The starting design was an antibody Fv lying across the β-strands of N-acetylglutamate synthase from Algoriphagus.

Target sequence: MKTNYNQRKFKIVQTSGAGELDSDQIFVYMQKGEILTCTYSGVGVLQGNILGKVDPSTGSLIFTYHQLNDQGELSSGICQSTPEFLDSGKIRLHEKWEWLSGKKGIGESILEEI

Starting design: VH: QVQLQESGPGLVKPSETLSLTCTVSGFFLPGDTIHWVRQAPGKGLEWLGVIYYSETTKYNTPFTSRLTISVDTSKNQFSLKLSSVTAADTAVYYCARGNFHPIDHWGQGTLVTVSS VL: EIVLTQSPDFQSVTPKEKVTITCRASQSVIVLLHWYQQKPDQSPKLLIKHAKYLESGIPSRFSGSGSGTDFTLTINSLEAEDAATYYCQQDLGWPWTFGQGTKLEIK

The predicted pose of the binder on its target:
Amino acid sequence: MKTNYNQRKFKIVQTSGAGELDSDQIFVYMQKGEILTCTYSGVGVLQGNILGKVDPSTGSLIFTYHQLNDQGELSSGICQSTPEFLDSGKIRLHEKWEWLSGKKGIGESILEEI
Amino acid sequence: QVQLQESGPGLVKPSETLSLTCTVSGFFLPGDTIHWVRQAPGKGLEWLGVIYYSETTKYNTPFTSRLTISVDTSKNQFSLKLSSVTAADTAVYYCARGNFHPIDHWGQGTLVTVSS
Amino acid sequence: EIVLTQSPDFQSVTPKEKVTITCRASQSVIVLLHWYQQKPDQSPKLLIKHAKYLESGIPSRFSGSGSGTDFTLTINSLEAEDAATYYCQQDLGWPWTFGQGTKLEIK
């Protein structure tokens, strides 16, 4: 069965590395075909955007993101997100990301569906 | 089609620095990683470290003081340097590519013997 | 460090039989476990990613299952060309680690 992320909501439950977002941010994913989008904000981040693709066979995500923080700094990165399908029918996302501009470093995050 | 080729001296003297180059065909794009993995004769695989597109590196714990992984992005050439080698560092050395994990392409490997 | 322990270390097998190899992690790796095949004098080759997803070009007789700490690689109808050493590998935690390997030989 193909995974559909449209209008599904996620929060960060664990993060490491040099990320800028906290666990209070809710990410509402939108999906049209295999295209994934999300606009987000949080403490210290005025606005961010995700554009990516969904692998229809596995539900894995590959996306770029860019964001503007509250100090006026722009940054961008790339992320791979691997779904874990929970017994509840909800998804836990295991993310590995890399800053490409504006910031440096790599990190890992776990998001859970609300 | 991704291809990786390791090169360097096959013989290194104890206490010296082992130096290898990995040449990668094609583009090195965001999300790509280059790993170094070694295999002592008759033994299993040992992960040494990784370099990301952004040039961020991570090293296996026993090697943090001796290992340097770097890239010359203009040539798609990756380097491994392992200082202060001993006979225990004798192994086949592989470079390998990951694209958003896992490692999915491996070089052919090059044997490095540490001997006086 | 997450230790991966494979069983068995060695197995002599007959063509057409079903073969099962296990990998146990010292702590949960969730589904971030992958399987590699290494034939004699060759480089490793990715077989299965994320516990159960077959890599492109790999024969359908190979399958994987498991999550958390216990994982299984299955070869449903062994072929002579499957004589190799098999490794599991995790990329959840640093450092990344491999299992010690399982060598299959054909009788």

All structures here were predicted, and every verdict on binding was computed from their interfaces rather than measured. Binder residues are marked HC (heavy chain) or LC (light chain) and numbered sequentially along each chain.

CDR-H2 sat over target E98 and I106. HC Y53 and S54 hydrogen-bonded to the glutamate, HC T56 and K58 leaned on the isoleucine, and HC Y52 touched both. HC P30 covered target I78 and L100, while HC F100 in CDR-H3 lay against target I62, I78, C79 and Q80. LC D91 formed a salt bridge with target K96, LC W94 hydrogen-bonded to target E108, and LC I30 rested on target E84 and H94. Each mutant was made from and compared with the best design so far, called the reference.

With HC S54A + LC D91R in place, the binder was predicted to fall far short of the reference. Alanine removed the hydroxyl beside target E98, and arginine put a positive charge where aspartate had paired with target K96. Either could have been costly, but the mutant had no reliable placement on the target, and the two effects could not be separated.

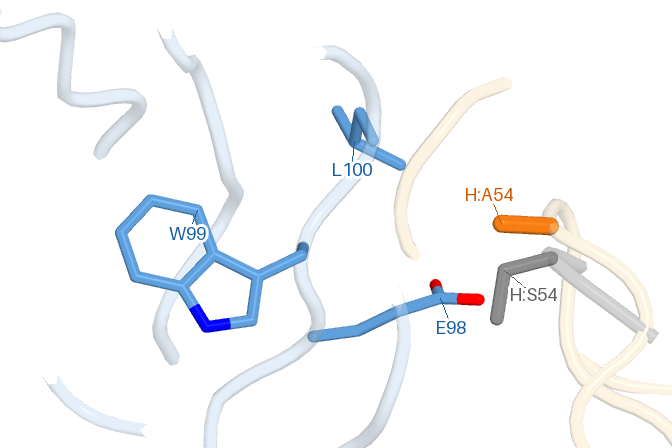
HC S54A near target E98, W99 and L100, with the old side chain in gray, the new one in orange and target residues in blue. Only one of the repeated predictions is pictured each time, with dashes for its possible hydrogen bonds; the text goes by what most predictions agree on, which may be fewer bonds.

The computed effect of HC S54T + LC D91H on binding was strongly detrimental. Threonine kept a hydroxyl but added a methyl group near target E98, and histidine could not supply the negative charge that had complemented target K96. The binding mode was again uncertain, suggesting that at least one of these positions tolerated little change.

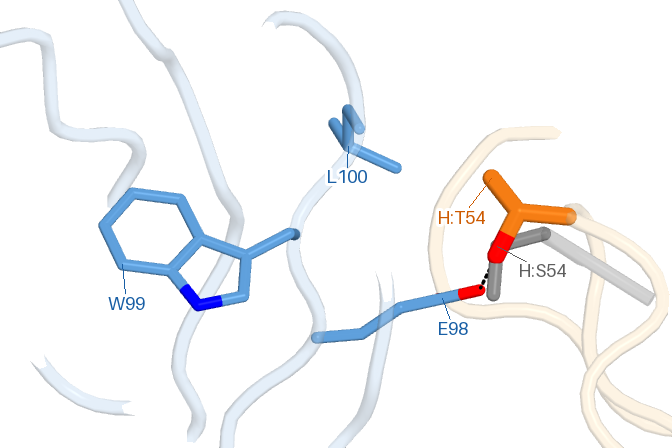
HC S54T beside target E98, W99 and L100.

HC Y52I, on its own, was a probable impairment, and a large one. The tyrosine had spanned target E98 and I106, whereas the isoleucine mutant found no convincing fit. Hydrophobicity alone apparently could not replace a long, flat ring with a polar tip.

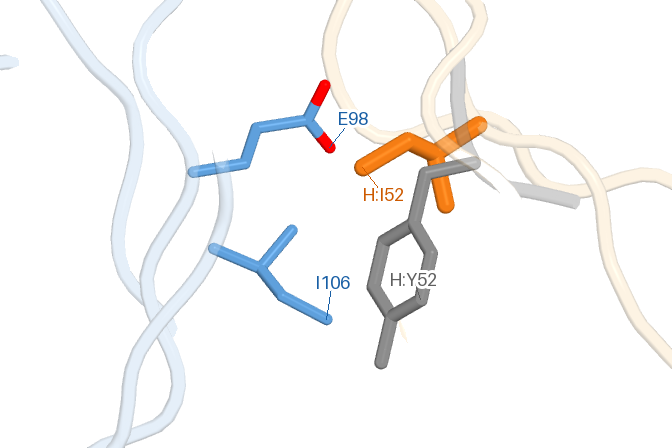
HC Y52I with target E98 and I106.

The HC Y52D + LC W94S mutant was predicted to bind far more loosely than the reference. Aspartate replaced the ring with a negative charge near the acidic target E98, and serine was probably too short to reach target E108 as tryptophan had. Without a trustworthy model of the complex, neither edit could be singled out.

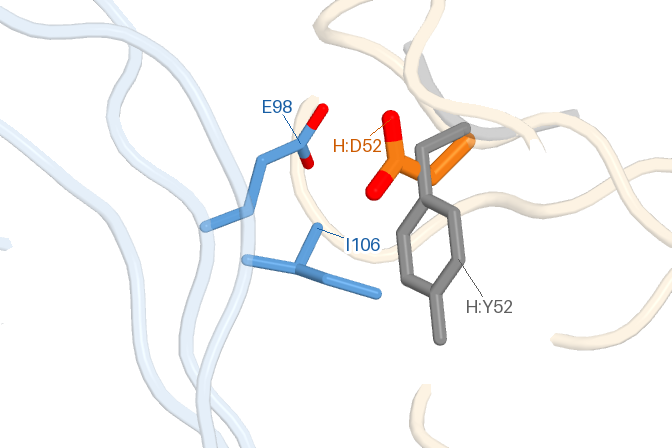
HC Y52D laid onto the reference pose, with target E98 and I106.

As for HC T56K, it was expected to bind much worse. Threonine had sat against target I106, and the mutant could not be placed with any certainty. A long, charged lysine plausibly suited that hydrophobic neighbor less well than a compact, β-branched side chain. The starting design remained the reference.

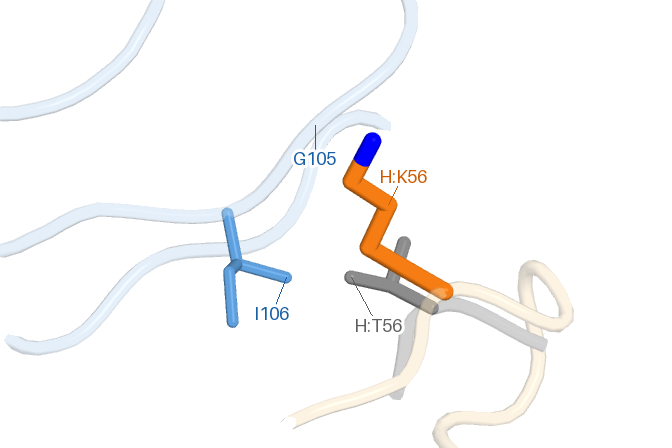
HC T56K next to target G105 and I106.

With LC L92F in place, the binder outperformed the reference in the predictions. Both leucine and phenylalanine only grazed target K96, so direct contact did not explain the gain. Elsewhere, LC L32 came to rest on target T82, while HC P30 lost touch with target I78. The ring may have adjusted how the neighboring loops sat. The edit was carried forward.

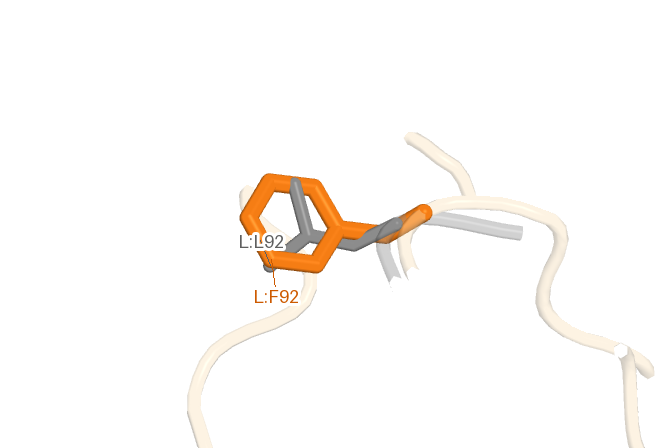
LC L92F, with no target residue close enough to be drawn.

The predicted effect of HC F100S on binding was detrimental. Phenylalanine had covered target I62, I78 and Q80. Serine still met target I62 and Q80 but lost I78, and the adjacent HC H101 parted from target K96. A small polar side chain presumably left the two isoleucines poorly covered.

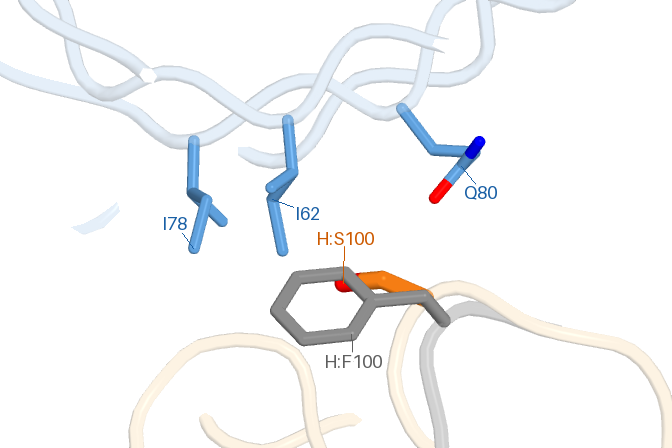
HC F100S among target I62, I78 and Q80.

HC F100D was also a probable impairment. Aspartate stayed against target I62 but gave up the packing with target I78 and Q80. Beyond the lost surface, a carboxylate is costly to strip of water beside hydrophobic residues. Together with the serine result, this suggested a need for nonpolar bulk here.

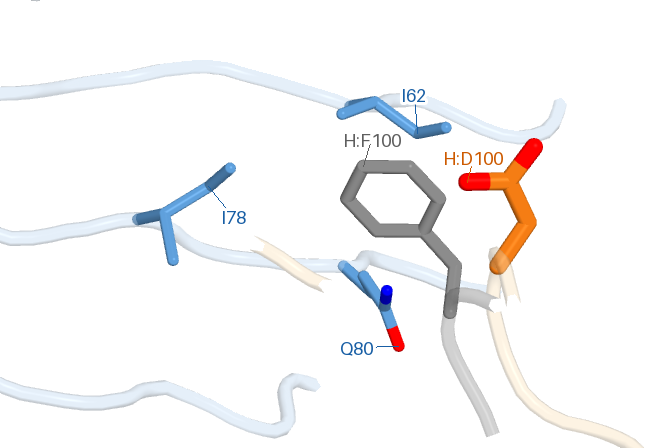
HC F100D among target I62, I78 and Q80.

The LC I30Q + LC Y53N mutant was modelled as a tighter binder than the reference. In CDR-L1, glutamine kept the contact that isoleucine had made with target H94 and added a hydrogen bond to it. In CDR-L2, asparagine only brushed target T58, where tyrosine had rested.

The surrounding interface shifted as well. LC V31 gained contact with target E84, LC L32 with target H94, and LC H50 with target T82. Meanwhile, target E98 lost its backbone hydrogen bond with HC Y53 and its packing with HC S54, and the salt bridge between LC D91 and target K96 disappeared. The broader light-chain contact seemed to outweigh those losses, although this mutant alone could not show which edit was responsible. Both entered the reference.

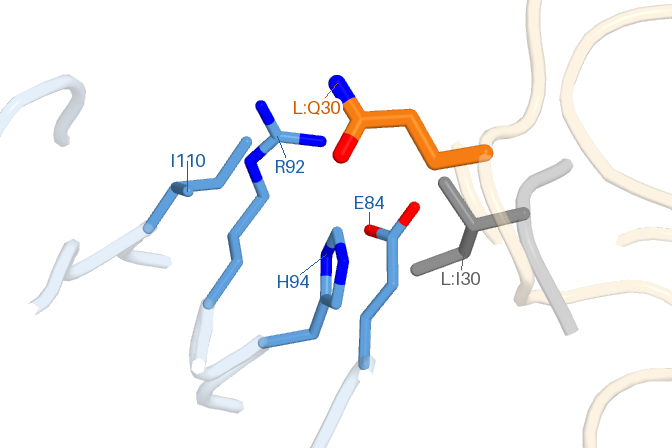
LC I30Q with target E84, R92, H94 and I110.

HC Y52N + HC S54Y was expected to bind the target much worse. Asparagine removed the ring lying across target E98 and I106, while tyrosine put bulk where a small serine had hydrogen-bonded to that glutamate. No dependable arrangement of the complex emerged, so lost packing and crowding both remained possible causes.

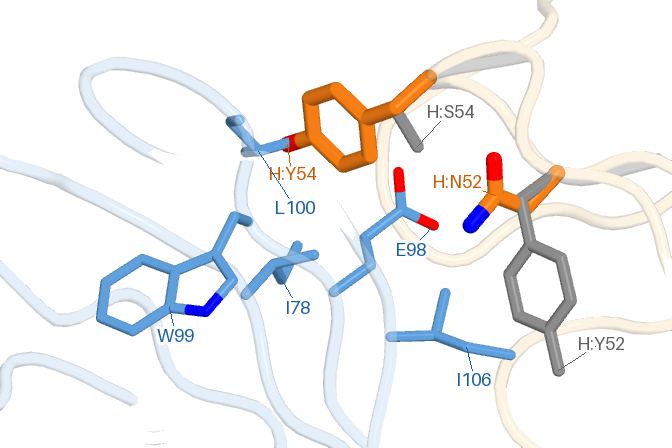
HC Y52N + HC S54Y laid onto the reference pose, with target I78, E98, W99, L100 and I106.

With LC N53Y in place, the binder roughly matched the reference in predicted binding. Restoring tyrosine restored the fuller contact with target T58, to no evident benefit. This reversion pointed to LC I30Q as the useful half of the earlier pair. The reference kept its asparagine.

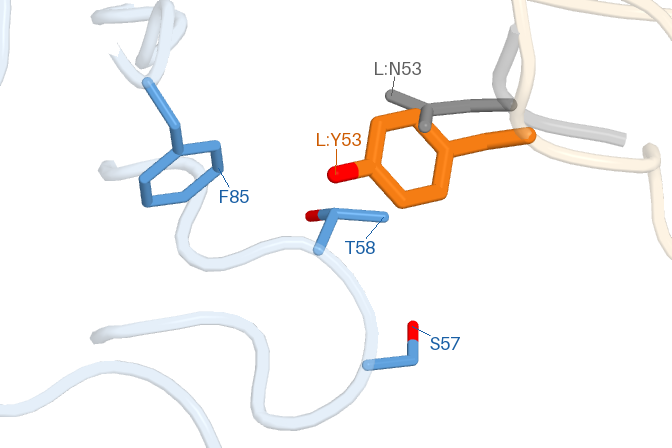
LC N53Y near target S57, T58 and F85.

The modelled effect of HC Y53K + HC F100I on binding was severely detrimental. HC Y53 had lain against target L100, but lysine lost that contact and only skimmed target E98, forming no salt bridge despite the opposite charges. Isoleucine at HC 100 retained target I78 and Q80 but no longer reached target I62. Two aromatic rings were removed together, so their shares of the damage were unknown.

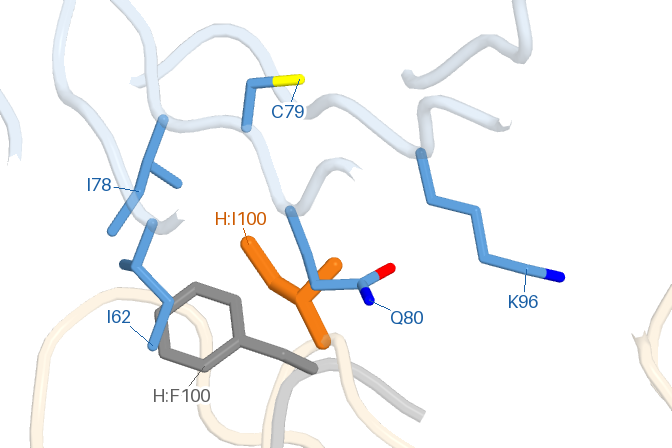
HC F100I with target I62, I78, C79, Q80 and K96.

HC F100Y was probably a wash. Tyrosine kept the packing with target I62 and Q80 but not I78, while target E98 regained its backbone hydrogen bond with HC Y53 and its contact with HC S54. Serine had touched the same pair of target residues and fared worse against its own reference, so an aromatic ring seemed to matter more than contact with target I78 in particular. Phenylalanine stayed.

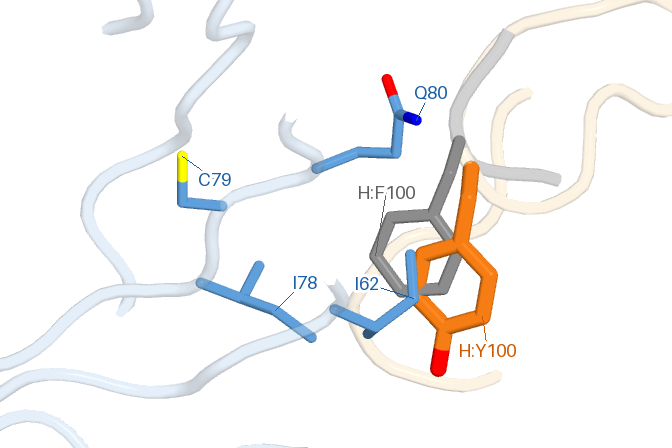
HC F100Y against target I62, I78, C79 and Q80.

The HC Y52D + HC T56V mutant was computed to be far looser than the reference. Both original residues had leaned on target I106, and the new contacts could not be reliably assigned. Valine preserves the shape of threonine, whereas aspartate removes a ring and brings like charge toward target E98. That made HC Y52D the likelier cause, though neither edit was tested alone.

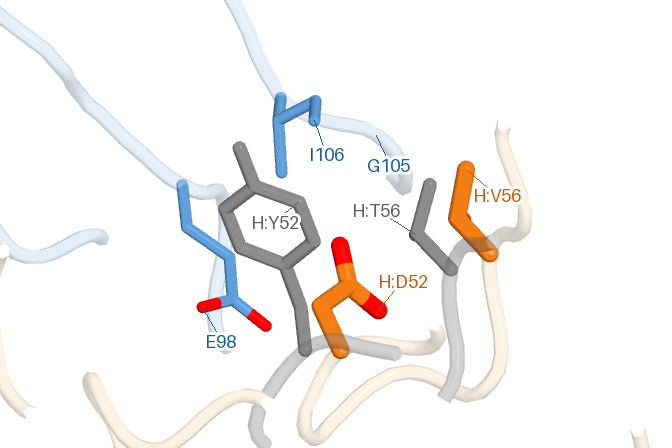
HC Y52D + HC T56V with target E98, G105 and I106.

As for LC Q30T, it was predicted to bind the target better, and it was kept. Threonine stayed against target H94 without the hydrogen bond that glutamine had made, and HC S54 recovered its packing with target E98. The bond was therefore apparently dispensable. Since glutamine and threonine both came out ahead of isoleucine, this spot may have favored polarity, with the shorter side chain fitting more easily, but the local contacts did not establish why.

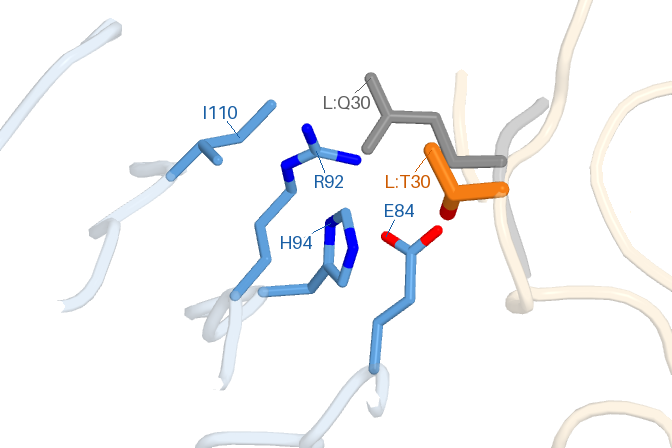
LC Q30T with target E84, R92, H94 and I110.

The best design overall was the start plus LC I30T + LC Y53N + LC L92F, with the heavy chain unchanged. It was predicted to bind far better than the start, and its interface was modelled with confidence.

Final design: VH: QVQLQESGPGLVKPSETLSLTCTVSGFFLPGDTIHWVRQAPGKGLEWLGVIYYSETTKYNTPFTSRLTISVDTSKNQFSLKLSSVTAADTAVYYCARGNFHPIDHWGQGTLVTVSS VL: EIVLTQSPDFQSVTPKEKVTITCRASQSVTVLLHWYQQKPDQSPKLLIKHAKNLESGIPSRFSGSGSGTDFTLTINSLEAEDAATYYCQQDFGWPWTFGQGTKLEIK

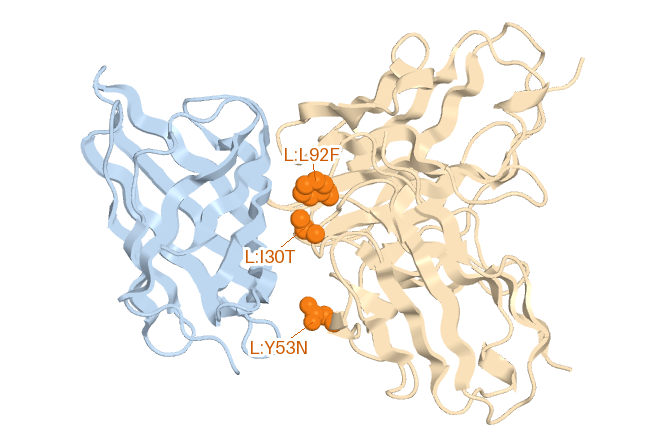
The final complex, with the target in pale blue, the binder in pale orange and the side chains changed by LC I30T + LC Y53N + LC L92F as orange spheres.

Against this target, the predictions favored an intact CDR-H2 over target E98, L100 and I106: tyrosine at HC 52, compact threonine at HC 56 and, on the weaker evidence of paired edits, tyrosine at HC 53 and serine at HC 54. They also favored phenylalanine or tyrosine at HC 100, facing the patch around target I62 and Q80. LC D91 and W94, hydrogen-bonded to target K96 and E108, looked worth keeping, though neither was changed alone. The gains came from the light chain, with a small polar residue at LC 30 beside target H94 and phenylalanine at LC 92, while LC 53 accepted asparagine or tyrosine. The predictions argued against losing the ring at HC 52, placing lysine at HC 56, or putting a small polar or acidic side chain at HC 100.